Q: The target is HemG, the oxygen-independent protoporphyrinogen IX oxidase from Patulibacter, possibly just one domain of it: MSEKPCLVLYASNHGHTRKIASRIAQRLRDAQVAVVVTDVVDGVSIDLADYGLVVIGGSVHAGHHQRPLVSWMRQRAEALNARPTAVFSVSLTQSDAGDEGQETAKGYLDALLADSGVRPTRSVRFAGALQYREYNVAIRWIMRRIARKQGLPTDTSHDVDLTDWDDVDRFAEAIGDLVLVAGRVT

The starting design is a 64-residue minibinder: NNSLSSSSEQRLLKMSLKPLQAYDRAGAELYRASGGDDDDDDDEEEVEAKQIAAALKAANEVLR

Co-folded model of the target and the binder:
Amino acid sequence: MSEKPCLVLYASNHGHTRKIASRIAQRLRDAQVAVVVTDVVDGVSIDLADYGLVVIGGSVHAGHHQRPLVSWMRQRAEALNARPTAVFSVSLTQSDAGDEGQETAKGYLDALLADSGVRPTRSVRFAGALQYREYNVAIRWIMRRIARKQGLPTDTSHDVDLTDWDDVDRFAEAIGDLVLVAGRVT
Amino acid sequence: NNSLSSSSEQRLLKMSLKPLQAYDRAGAELYRASGGDDDDDDDEEEVEAKQIAAALKAANEVLR
């Protein structure tokens, strides 16, 4: 039983990070936590005093997180650092199981936290989706050339979901427990 | 973890990761060098060209 809702604030270019944010919100609601889900573009009017837990997520595009997300976090870093805060970072590179890929994806998350000054209670990285519409015609041409040379289909009409949704659910459960622990102190 | 993709899509993903990672890595390096300021239109065109060149180089290596 929570008196204040959780805020889930996200930045998403093509919808996949929004899907992850919505899944986290649904799992928190299943655990009886009231949740408000907000796109960062609507986040200017947010008063953090209204929320008991803040979950923030964005995605990596062209090697960095969305500038509106970084700016929103930076402007509010002191308030965010004074309360339970969780951060998730979505990237294609997270889908690369190799050590270099994992270190690169970690670097993107570390840069978000350093640039914003936010020190969350918990953070996580998720693999996102391969979304062909994200890339300009030159990059899509390169990818289709690879497909042709390898004898693979060149159909790029749909996204490829790379997300480990069980991992998303585990993260939502873990941050839901933060609300329960905080409630016990009072 | 994700088994919803066809085997052709997973192979294309594996072959495409290096060019796409090269694209992103070039972007991250240029973003850090600019201090996160990317309002200059000329800089955006130069950044994009460097990202595409990095992706093409990586794609050519994958295809050897």

Where do they meet?

A: The binder's first helix runs along the target's Leu92, Tyr135 and Met143 and reaches the loop around Ala62. Its second helix lies against a target helix carrying Ile139, Ile142 and Ile146. Every structure and outcome here is a computed prediction, with no measurement behind it.

Q: The first round is Asn60→Asp, in the binder's second helix. Asn60 hydrogen-bonds to the target's Arg145. How does this alter recognition?

A: Predicted recognition is essentially unchanged. Asp60 could in principle form a salt bridge, yet it holds no steady contact, so the bond to Arg145 seems dispensable. The starting design remains the current lead.

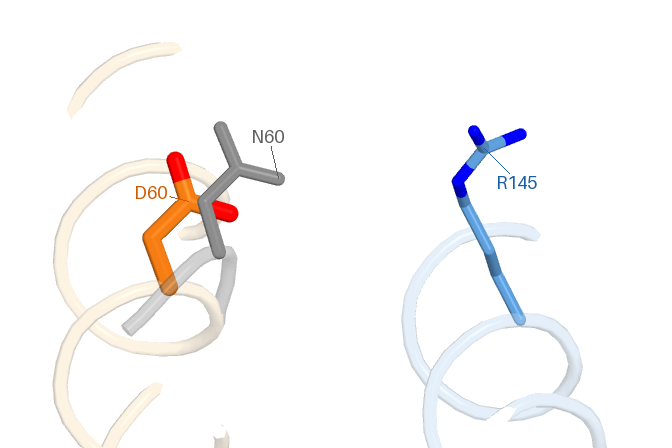
Asn60→Asp beside Arg145, with the old side chain in gray, the new one in orange and target residues in blue. Here and below, any dashes link polar atoms that lie close in one sampled model; the discussion ignores those that don't recur across predictions.

Q: In the first helix, Gln21 hydrogen-bonds to the target's Asp96. How should Gln21→Val rank against the current lead?

A: Below it in predicted binding, so Gln21 stays. The variant has no reliable pose to inspect. Valine cannot hydrogen-bond through its side chain and is less suited to helices, and either could contribute.

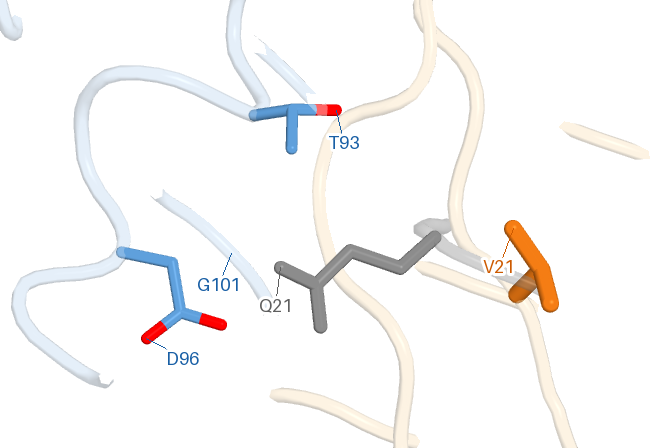
Gln21→Val with the target's Thr93, Asp96 and Gly101.

Q: Glu44, in the second helix, has no lasting contact with the target. Is Glu44→Gln an upgrade or a downgrade?

A: Neither; it is predicted to be a sideways move and is set aside. Gln44 also stays clear of the target, which probably explains why removing the charge matters so little.

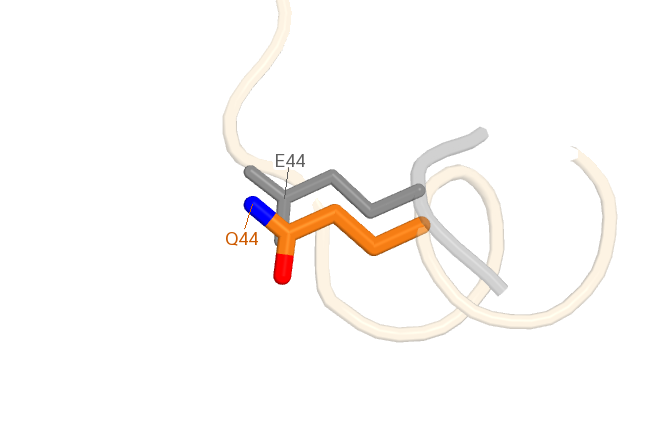
Glu44→Gln, with no target residue close enough to be drawn.

Q: Gln51, also in the second helix, only grazes the target's Ala62. How would you categorise Gln51→Met?

A: As affinity-enhancing in the prediction, and it becomes the current lead. Met51 settles against Ala62. A nonpolar side chain likely suits alanine's methyl group better than a polar amide does.

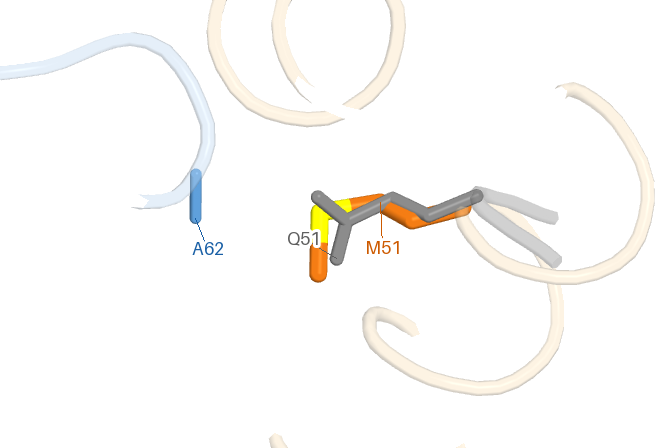
Gln51→Met next to the target's Ala62.

Q: Leu13, in the first helix, rests on the target's Leu162. What does Leu13→Tyr do to recognition?

A: Modelled recognition improves, and Tyr13 joins Met51 in the current lead. The ring keeps the contact with Leu162, and the residue now hydrogen-bonds to the target's Ser95. The gain plausibly comes from reaching a polar partner without giving up hydrophobic packing.

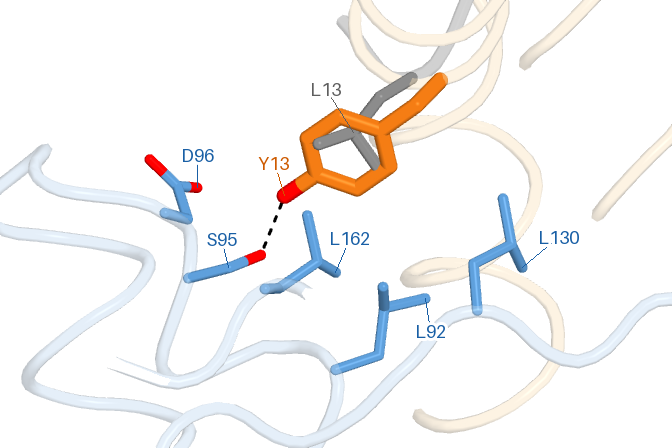
Leu13→Tyr among the target's Leu92, Ser95, Asp96, Leu130 and Leu162.

Q: Ile52, in the second helix, sits against the target's Ala138 and Ile139. Where does Ile52→Trp rank?

A: Level with the current lead in predicted binding, so Ile52 stays. Tryptophan keeps those partners, reaches the target's Trp141 and Ile142, and hydrogen-bonds to the backbone of Ala138. The contacts do not explain why all this brings no gain.

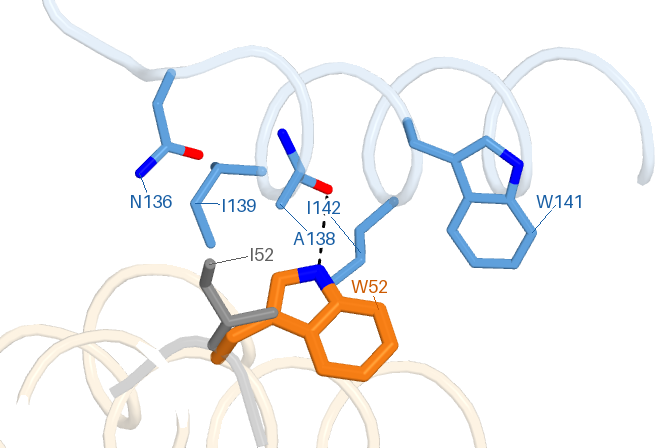
Ile52→Trp with the target's Asn136, Ala138, Ile139, Trp141 and Ile142.

Q: The binder's Met51 lies against the target's Ala62. Is Met51→Leu a step up or down?

A: A predicted step up, and Leu51 enters the current lead. It touches Ala62 too, but other contacts shift. The binder's Tyr23 now meets Ala62, its Asp24 bonds to the backbone of the target's Gly63, and its Pro19 reaches Met143, while its Leu63 leaves Arg145. Both nonpolar replacements thus improve on glutamine, and the less flexible leucine may seat the first helix better.

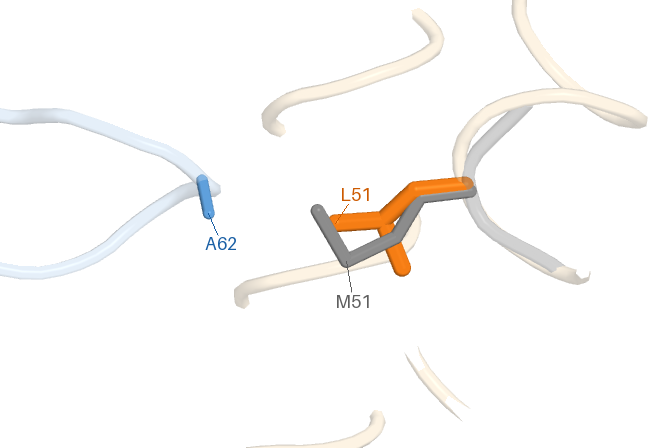
Met51→Leu beside the target's Ala62.

Q: Near the end of the second helix, Leu63 touches the target's Ile146, Lys149 and Gln150. Which category does Leu63→Val fall into?

A: Affinity-neutral, as computed, and it is not kept. The shorter valine retains only Ile146, suggesting that contact with the two polar residues adds little.

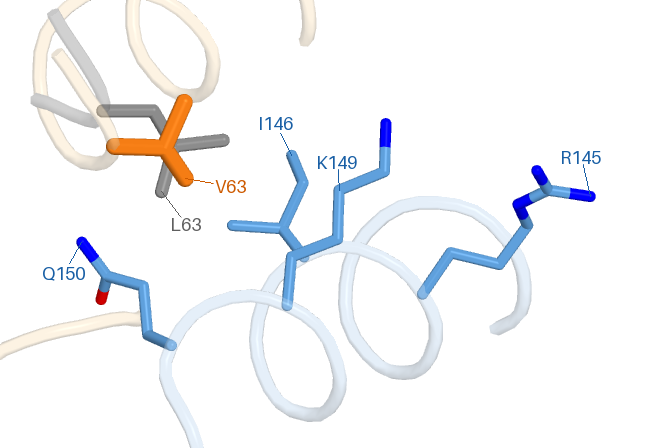
Leu63→Val with the target's Arg145, Ile146, Lys149 and Gln150.

Q: Early in the first helix, Glu9 leans on the target's His158 and hydrogen-bonds to it. How does Glu9→Asp affect recognition?

A: It is expected to stay about the same, and Glu9 remains. The shorter acid loses His158 and touches the target's Val160 instead, while nearby contacts reshuffle. This end of the interface seems able to settle in several comparable ways.

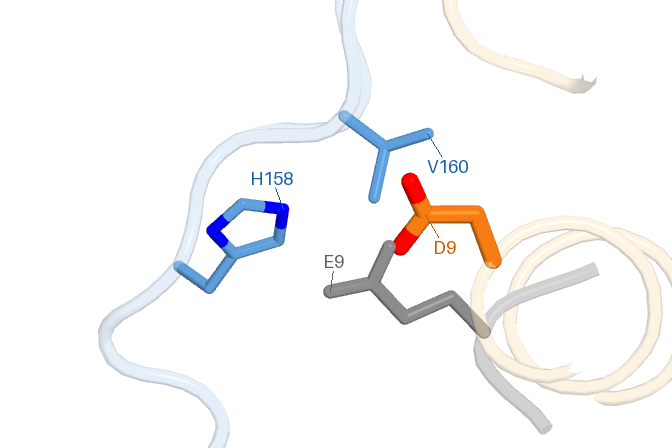
Glu9→Asp near the target's His158 and Val160.

Q: Leu56, in the second helix, contacts the target's Ile142. How does Leu56→Ile compare with the current lead?

A: They are level in predicted binding, so Leu56 stays. Isoleucine branches closer to the backbone and makes no persistent target contact. The packing on Ile142 appears to contribute little by itself.

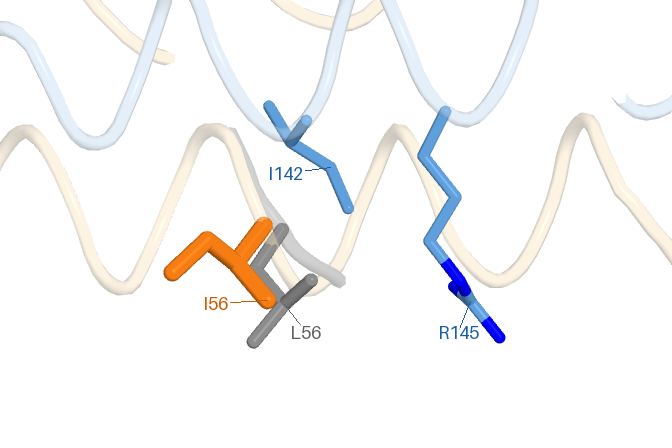
Leu56→Ile with the target's Ile142 and Arg145.

Q: Next is Tyr31→Asn + Ile52→Phe. Tyr31, in the first helix, lies on the target's His64 and Arg67, and Ile52 on Ala138 and Ile139. Upgrade or downgrade?

A: The prediction is a sideways move, and neither mutation is kept. Asn31 still touches His64 and hydrogen-bonds to Arg67. Phe52 adds Ile142, while the binder's Leu51 loses Ala62. Gains and losses may cancel, but this round cannot separate the two mutations.

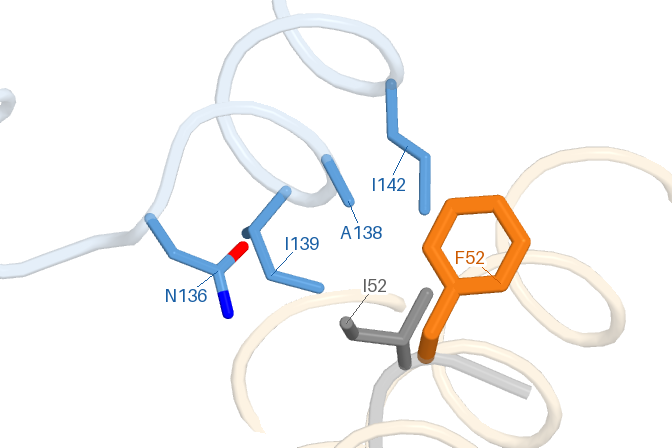
Ile52→Phe with the target's Asn136, Ala138, Ile139 and Ile142.

Q: Tyr23, in the first helix, nestles against the target's Ala62, Tyr135 and Ile139. How would you classify Tyr23→Ser?

A: As strongly affinity-reducing in the prediction, so Tyr23 stays. No dependable pose emerges. The ring bridges the target's Ala62 loop and its Tyr135–Ile139 surface, and serine is presumably far too small to fill that space, although it too has a hydroxyl.

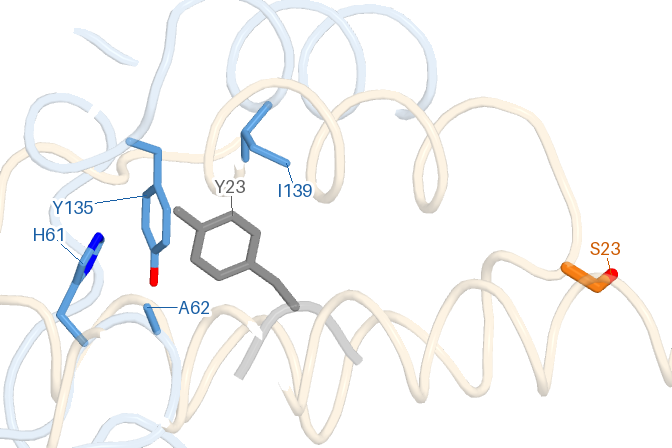
Tyr23→Ser laid onto the earlier design's pose, with the target's His61, Ala62, Tyr135 and Ile139.

Q: Further along that helix, Ala28 touches the target's Gly63. How does Ala28→His change recognition?

A: Computed recognition hardly changes, and Ala28 is retained. His28 hydrogen-bonds to the backbone of Gly63 and reaches the target's Tyr108, and the binder's Tyr31 bonds to Asp115. Meanwhile the binder's Glu9 and Pro19 lose contacts, which may offset those additions.

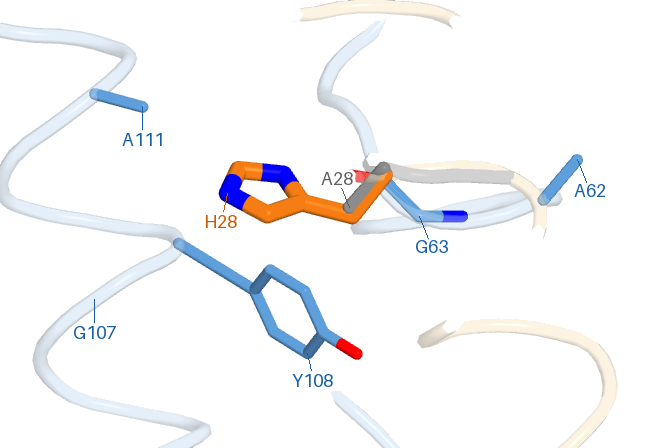
Ala28→His with the target's Ala62, Gly63, Gly107, Tyr108 and Ala111.

Q: Asp24, also in the first helix, hydrogen-bonds to the backbone of the target's Ala62 and Gly63. Where would Asp24→Asn rank?

A: Below the current lead in predicted binding, so Asp24 stays. Asn24 bonds to the same residues, so the local contacts do not account for the drop. A charged carboxylate may accept backbone hydrogen bonds more strongly than a neutral amide. The binder's Glu9 and Glu48 also lose contacts farther away.

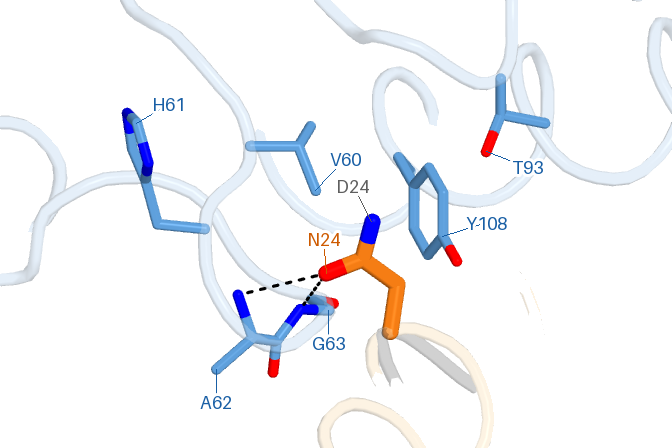
Asp24→Asn with the target's Val60, His61, Ala62, Gly63, Thr93 and Tyr108.

Q: The binder's Ile52 still rests on the target's Ala138 and Ile139. Is Ile52→Tyr an upgrade or a downgrade?

A: Neither, by the prediction, and Ile52 remains. Tyrosine extends to Ile142, while the binder's Pro19, Glu48 and Leu51 lose contacts, as they do in the variant carrying phenylalanine. This position seems to have room for an aromatic ring without benefiting from one.

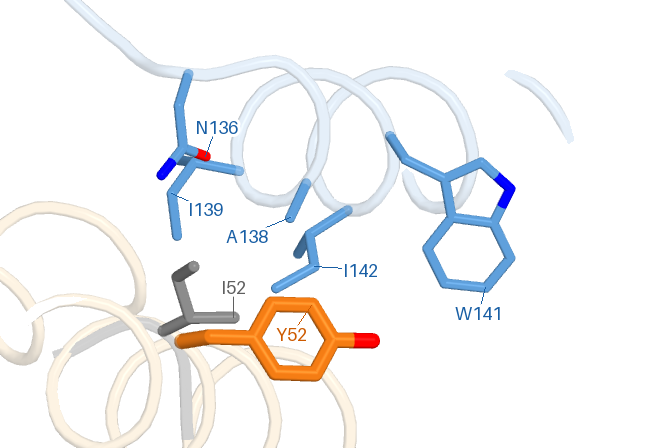
Ile52→Tyr with the target's Asn136, Ala138, Ile139, Trp141 and Ile142.

Q: Now Ser16→Arg + Tyr23→Phe, both in the first helix. Ser16 just brushes the target's Tyr132 and Met143, and Tyr23 contacts Ala62, Tyr135 and Ile139. How would you categorise the pair?

A: As affinity-enhancing in the prediction, and both enter the current lead. Arg16 lies along Tyr132, Met143 and Ile146, hydrogen-bonding to Tyr132 and the backbone of Met143. Phe23 keeps the ring's partners and adds the target's His61. Arginine may fill space that serine leaves empty, and position 23 seems to need its ring more than its hydroxyl. Neither mutation appears alone, so the credit cannot be assigned.

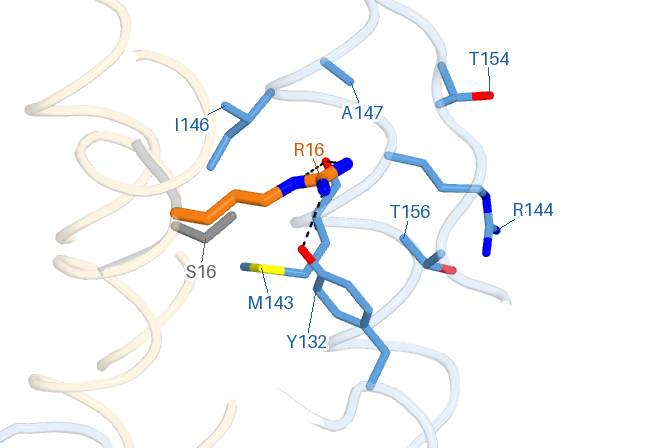
Ser16→Arg with the target's Tyr132, Met143, Arg144, Ile146 and Ala147.

Q: Which design is best overall?

A: The one carrying Leu13→Tyr + Ser16→Arg + Tyr23→Phe + Gln51→Leu, predicted to bind far better than the start and with a confidently modelled interface: NNSLSSSSEQRLYKMRLKPLQAFDRAGAELYRASGGDDDDDDDEEEVEAKLIAAALKAANEVLR

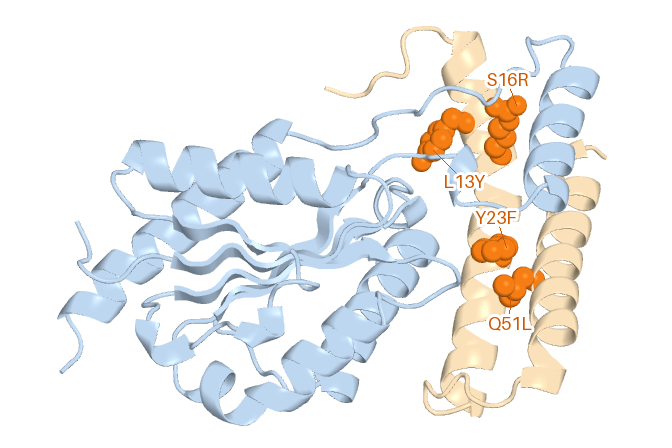
The final complex, with the target in pale blue, the binder in pale orange and the side chains that differ from the start as orange spheres.

Q: What does this target want from a binder?

A: The predictions favor a first helix that combines hydrophobic packing with well-placed polar groups. They favor an aromatic ring at binder position 23 against the target's Ala62, Tyr135 and Ile139, aspartate at 24 for the Ala62–Gly63 backbone, and glutamine at 21 for Asp96. Tyrosine at 13 serves both Ser95 and Leu162, and arginine at 16, alongside Phe23, reaches Tyr132 and Met143. The binder's Leu12, Leu17 and Leu20 supply further packing, though no round varies them.

On the second helix, they favor a nonpolar residue at 51, leucine over methionine. Its benefit may be indirect, since it has no steady target contact in the final complex. The substitutions at binder positions 9, 28, 44, 52, 56, 60 and 63 make little difference, even when they add contacts. What the predictions advise against is valine at 21, neutralising Asp24 and, above all, shrinking the ring at 23 to serine.